Biochemist: The target is the toxin RelE3 from Gammaproteobacteria: MATVVYSARALDHLEQAFAFLRRENPRAARESVVAIRSAATLLAAHPLAGRRLHGDIRELVISFGQTGYVALYRFVPARQEIRILAIRHQRELHYRP

The starting nanobody is: QVQLVESGGGLVQAGGSLRLACIASGRTSDLSVMAWFRQAPGKEREFVAAILLLLETTYYGESVKGRFTISRDNAKNTVYLQMNRLKPEDTAVYFCAAKESLRYPVDPGRNYAFWGQGTQVTVSS

Structural biologist: Every structure and outcome here is a prediction, and none rests on measured binding.

Biochemist: Numbering sequentially along each chain, what does p.Leu52Ile/p.Leu54Phe do in the binder's CDR2?

Structural biologist: Predicted binding is reduced. Leu52 only grazes target Tyr6 and Leu11, whereas Ile52 packs against Leu11. Phe54 keeps leucine's contact with target Val33, reaches Phe18 and makes a backbone hydrogen bond to Arg37. These gains leave the decline unexplained, and the starting design remains the reference.

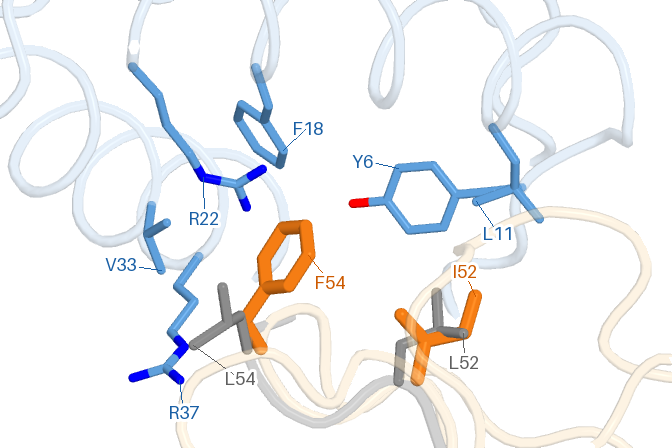
Replacements p.Leu52Ile/p.Leu54Phe near target Leu11, Phe18, Val33 and Arg37, with old side chains gray, new ones orange and target residues blue. These views use one predicted model apiece and draw its polar contacts as dashes; the text counts only contacts that most of the models share.

Biochemist: And p.Thr57Trp, also in CDR2?

Structural biologist: The modelled interface deteriorates sharply. Thr57 rests against Val5 and Tyr6 on a target strand, but with tryptophan no reliable pose emerges. The large ring probably lacks room there.

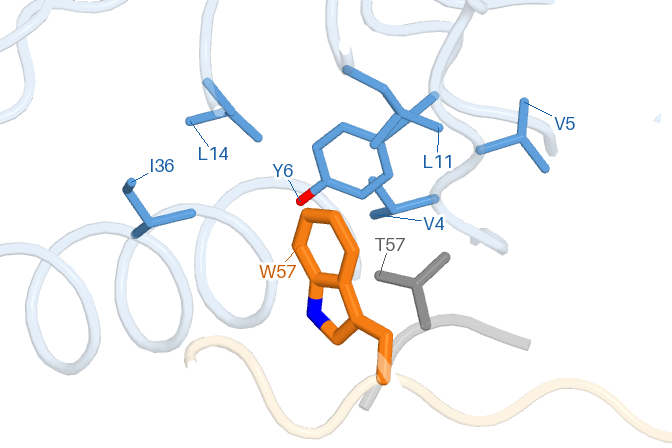
Replacement p.Thr57Trp beside target Val4, Val5 and Tyr6.

Biochemist: What about p.Thr57Ser?

Structural biologist: Predicted binding is improved, and this becomes the reference. Ser57 gives up the Val5 contact, stays against Tyr6 and hydrogen-bonds to the target's Val4 backbone. Shedding threonine's methyl group may let the hydroxyl approach the strand more comfortably.

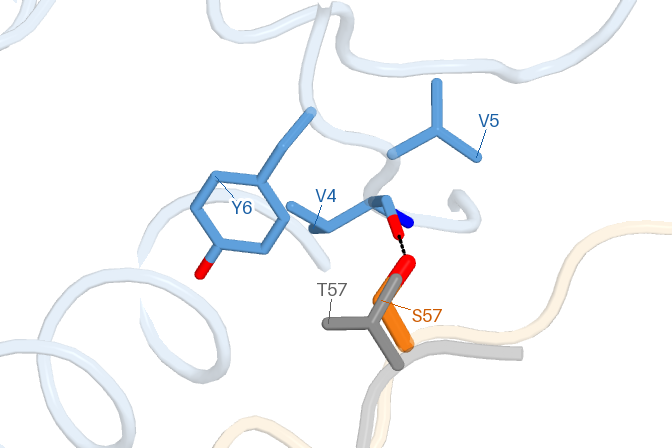
Replacement p.Thr57Ser with target Val4, Val5 and Tyr6.

Biochemist: How does p.Thr58Leu/p.Leu102Lys fare, spanning CDR2 and CDR3?

Structural biologist: Predicted binding is greatly reduced, with no dependable placement of the binder. Thr58 only brushes target Val5, while Leu102 nestles against helical Leu11, Leu14 and Phe18, its backbone hydrogen-bonding to Glu15. Burying lysine's charge there could be costly, though Leu58 may contribute.

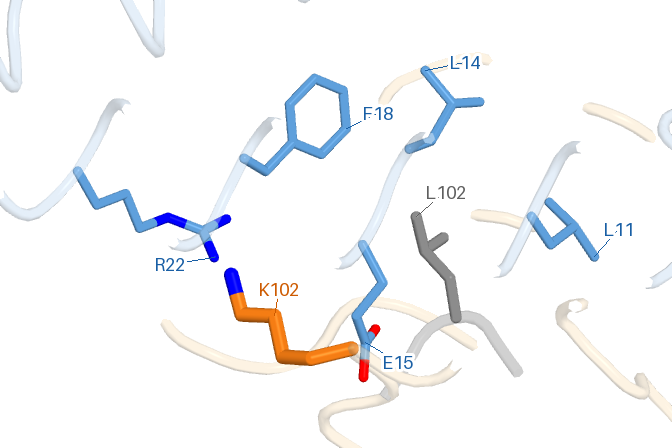
Replacement p.Leu102Lys, laid onto the earlier design's pose, near target Leu11, Leu14 and Phe18.

Biochemist: Then p.Ser57Val/p.Leu102Val?

Structural biologist: The modelled interface deteriorates severely, leaving the pose uncertain. Val57 has no hydroxyl for the target's Val4 backbone, and the shorter Val102 may not fill leucine's hydrophobic site. Either could be responsible.

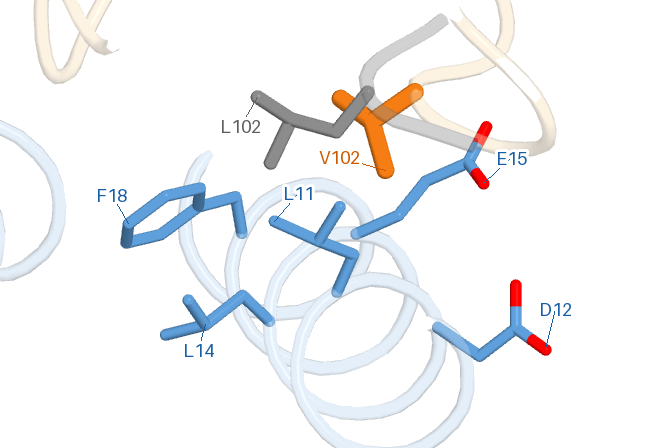
Replacement p.Leu102Val among target Leu11, Leu14, Glu15 and Phe18.

Biochemist: And p.Ser101Gln/p.Leu102Val, both in CDR3?

Structural biologist: Here predicted binding is much reduced, without a trustworthy pose. Ser101 hydrogen-bonds to target Glu15, and glutamine may be too long to reproduce that geometry. Val102 is a suspect again, but neither replacement appears alone.

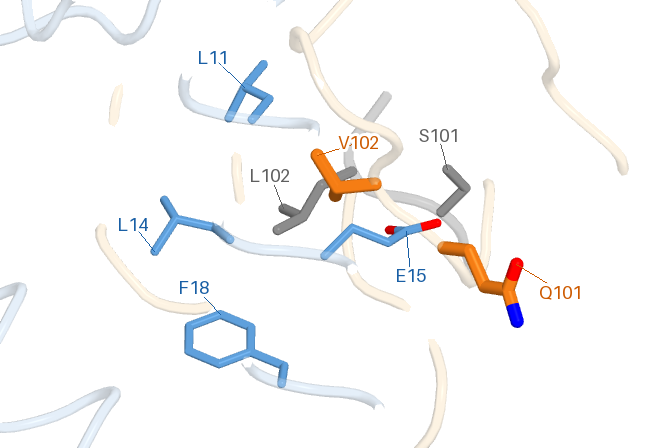
Replacements p.Ser101Gln/p.Leu102Val, laid onto the earlier design's pose, near target Leu14, Glu15 and Phe18.

Biochemist: What follows from p.Ser57Met/p.Ser101Asn?

Structural biologist: A large deterioration of the modelled interface. The binder's serines hydrogen-bond to the target's Val4 backbone and to Glu15, and without them it finds no convincing position. Methionine lacks the hydroxyl, and asparagine places its polar group farther out, so both are plausible causes.

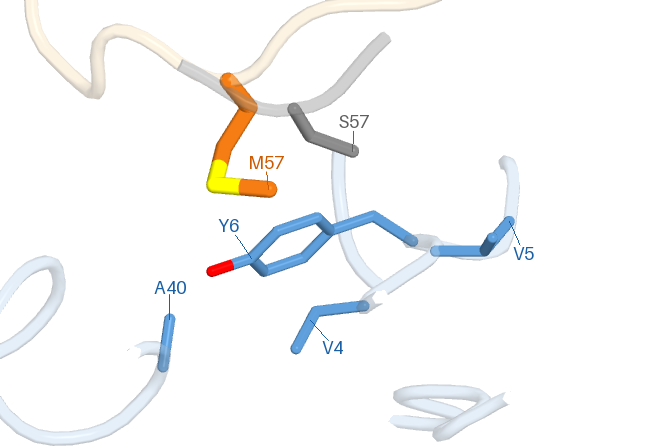
Replacement p.Ser57Met near target Val4, Tyr6 and Ala40.

Biochemist: What does the CDR2 pair p.Glu56Asp/p.Tyr59Asn do?

Structural biologist: Predicted binding is strongly reduced, and the pose becomes unreliable. In the reference, Glu56 lies against target Arg37, while Tyr59 covers Val5 and hydrogen-bonds to the Tyr6 backbone. Both replacements shorten the side chain and may leave those partners out of reach.

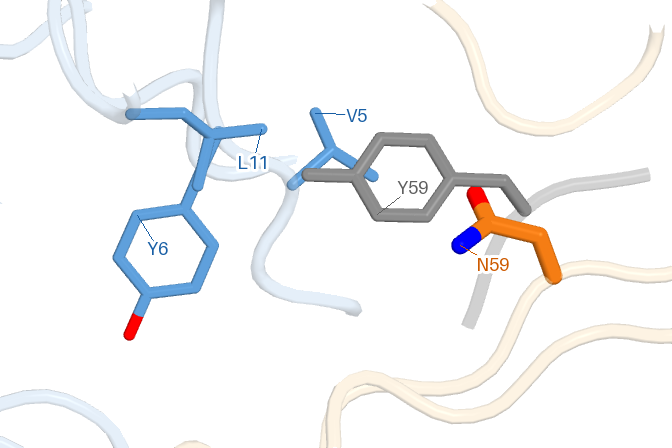
Replacement p.Tyr59Asn with target Val5, Tyr6 and Leu11.

Biochemist: And p.Leu55Glu alone, in the same loop?

Structural biologist: The modelled interface deteriorates markedly, with no credible pose. Leu55 packs against target Tyr6 and Ile36, bridging strand and helix. A carboxylate there would probably lose its surrounding water with little compensation.

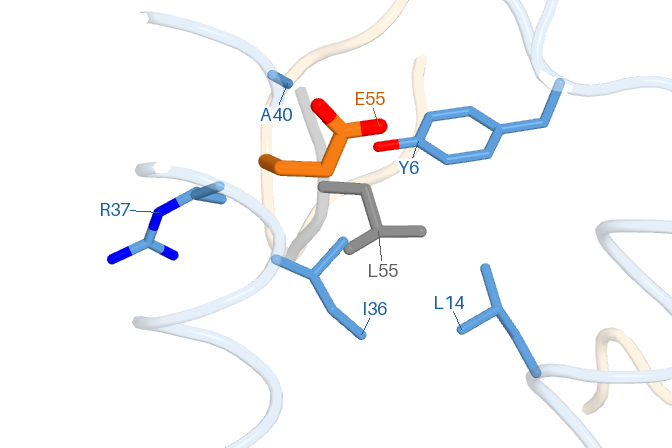
Replacement p.Leu55Glu, laid onto the earlier design's pose, near target Tyr6 and Ile36.

Biochemist: How about p.Pro105Ala in CDR3?

Structural biologist: Predicted binding is reduced. Proline sits against target Leu11, which alanine scarcely reaches, suggesting that nonpolar bulk matters here. Elsewhere, binder Glu56 gains a salt bridge to target Arg37, while binder Leu54 loses its backbone hydrogen bond to that arginine. The reference stays.

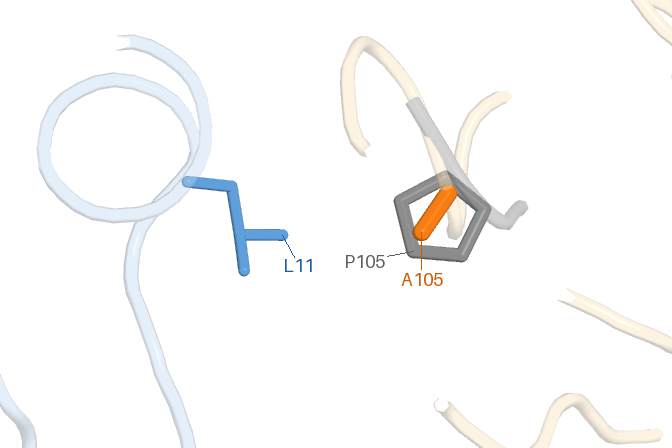
Replacement p.Pro105Ala beside target Leu11.

Biochemist: What happens with p.Leu52Asn/p.Leu55Ile in CDR2?

Structural biologist: The modelled interface deteriorates greatly, and the binder's placement is uncertain. Asn52 brings a polar group near target Tyr6 and Leu11, which leucine only skims. Ile55 stays hydrophobic, but its branching may fit Tyr6 and Ile36 poorly. Their effects cannot be separated.

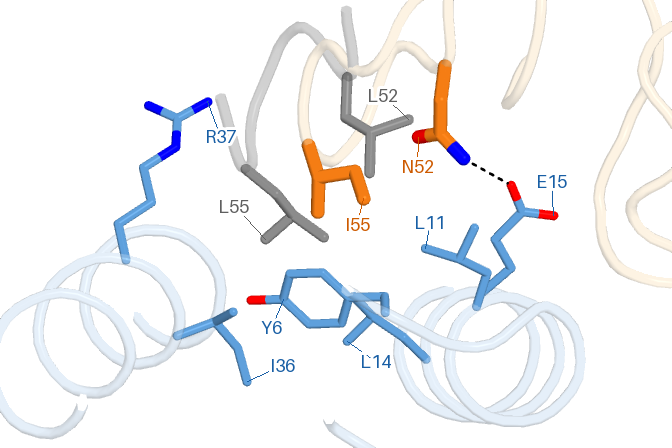
Replacements p.Leu52Asn/p.Leu55Ile near target Tyr6, Leu11 and Ile36.

Biochemist: And p.Ser32Arg/p.Pro105Ile, in CDR1 and CDR3?

Structural biologist: The modelled interface improves, so both replacements join Ser57 in the reference. Ile105 packs against target Leu11 as proline does, perhaps more fully. Ser32 has no consistent contact, and Arg32 lands near target Arg22, where like charges should repel. That offers no explanation for the gain, and neither replacement can take sole credit.

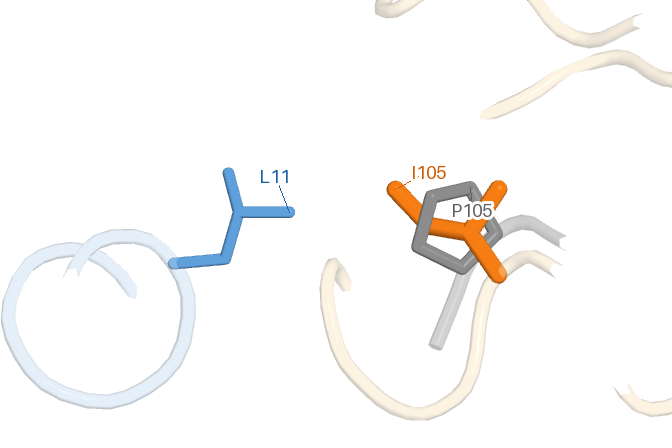
Replacement p.Pro105Ile beside target Leu11.

Biochemist: What about p.Arg32Ser/p.Ser57Thr?

Structural biologist: With this pair, predicted binding is reduced, so the reference holds. Ser32 removes the positive charge near target Arg22. Thr57 still touches Tyr6 but loses the hydrogen bond to the Val4 backbone. That fits the earlier preference for serine at 57, while leaving the value of Arg32 unresolved.

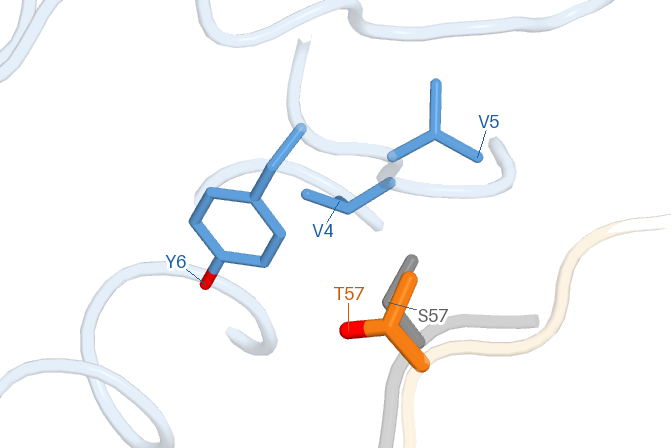
Replacement p.Ser57Thr with target Val4, Val5 and Tyr6.

Biochemist: How does p.Leu54Ile/p.Arg103Phe fare, across CDR2 and CDR3?

Structural biologist: Predicted binding is sharply reduced. Ile54 retains the target Val33 contact but loses the backbone hydrogen bond to Arg37. Phe103 lies against target Asp12 and Glu15 without arginine's salt bridge to Asp12, and binder Ser101 loses its hydrogen bond to Glu15. An uncharged ring probably suits this acidic patch poorly, though Ile54 may share the blame.

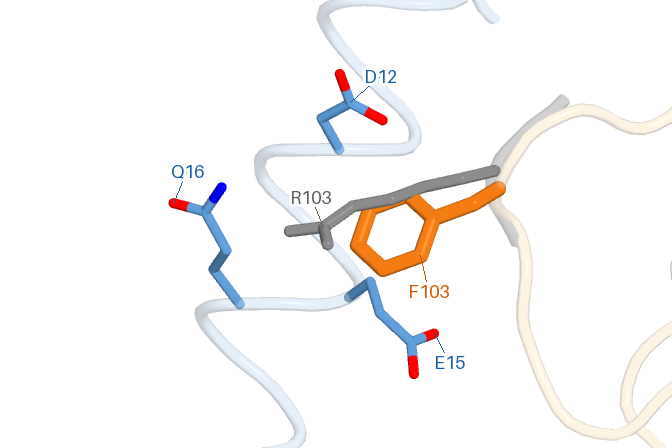
Replacement p.Arg103Phe near target Asp12, Glu15 and Gln16.

Biochemist: And p.Leu54Asp/p.Ile105Ala?

Structural biologist: The modelled interface deteriorates substantially. Asp54 keeps leucine's contacts with target Val33 and Arg37, but sets a charge against nonpolar valine. Ala105 makes only glancing contact with Leu11, as before. Both replacements plausibly weaken hydrophobic packing.

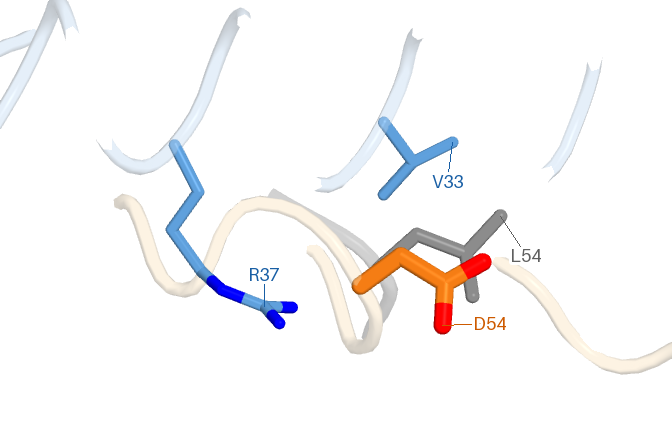
Replacement p.Leu54Asp with target Val33 and Arg37.

Biochemist: What does p.Leu54Phe/p.Ser57Phe do?

Structural biologist: Predicted binding is heavily reduced, and no reliable pose remains. Rings replace the leucine against target Val33 and the serine bonded to the Val4 backbone. Phe54 allows a pose in the first trial, whereas Trp57 alone does not, so crowding at 57 seems the likelier cause.

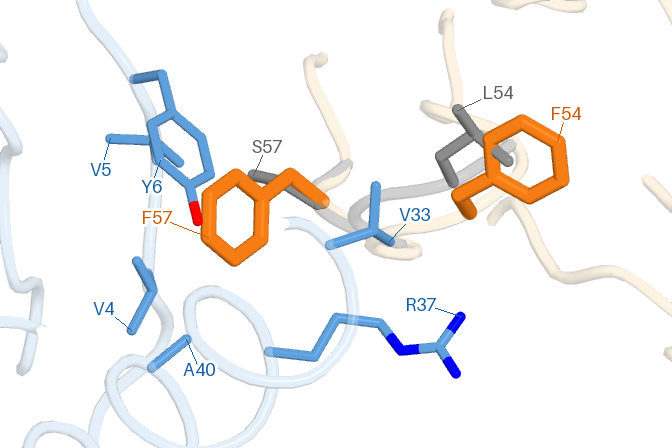
Replacements p.Leu54Phe/p.Ser57Phe, laid onto the earlier design's pose, near target Val4, Tyr6, Val33 and Arg37.

Biochemist: Which design comes out best overall?

Structural biologist: The one carrying p.Ser32Arg/p.Thr57Ser/p.Pro105Ile. Its predicted binding is greatly improved over the start, although confidence in its interface is moderate. Its sequence is: QVQLVESGGGLVQAGGSLRLACIASGRTSDLRVMAWFRQAPGKEREFVAAILLLLESTYYGESVKGRFTISRDNAKNTVYLQMNRLKPEDTAVYFCAAKESLRYIVDPGRNYAFWGQGTQVTVSS

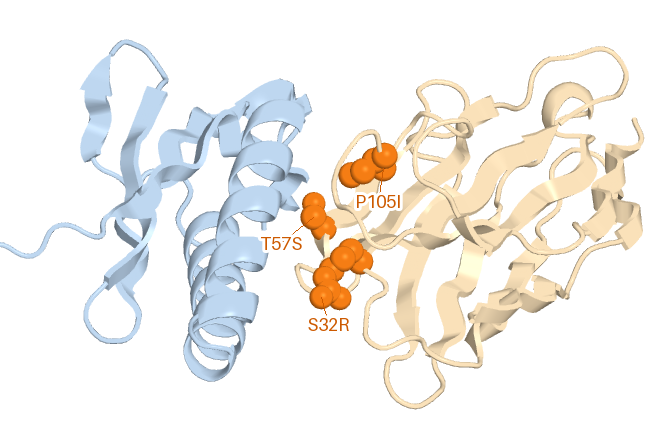
The whole final complex, with the target pale blue, the binder pale orange and side chains differing from the start as orange spheres.

Biochemist: So what does this target want from a binder?

Structural biologist: In CDR2, the predictions favor a small hydroxyl-bearing residue at 57 for the target's Val4 backbone, and leucine at 55 against Tyr6 and Ile36. In CDR3, they favor a substantial nonpolar side chain at 105 against target Leu11.

With less certainty, because the replacements come in pairs, they favor keeping binder Leu54 against Val33, Glu56 beside Arg37, Tyr59 along Val5 and Tyr6, and Leu102 against Leu11 and Phe18. The same goes for binder Ser101 and Arg103, which supply a hydrogen bond and positive charge to the target's acidic Glu15 and Asp12.

They argue against bulk at binder position 57, charges facing the hydrophobic patches, and trimming 105 to alanine. The like-charge pairings of binder Arg32 with target Arg22, and framework Lys65 with target Arg79, have no demonstrated benefit and should not be taken as features to copy.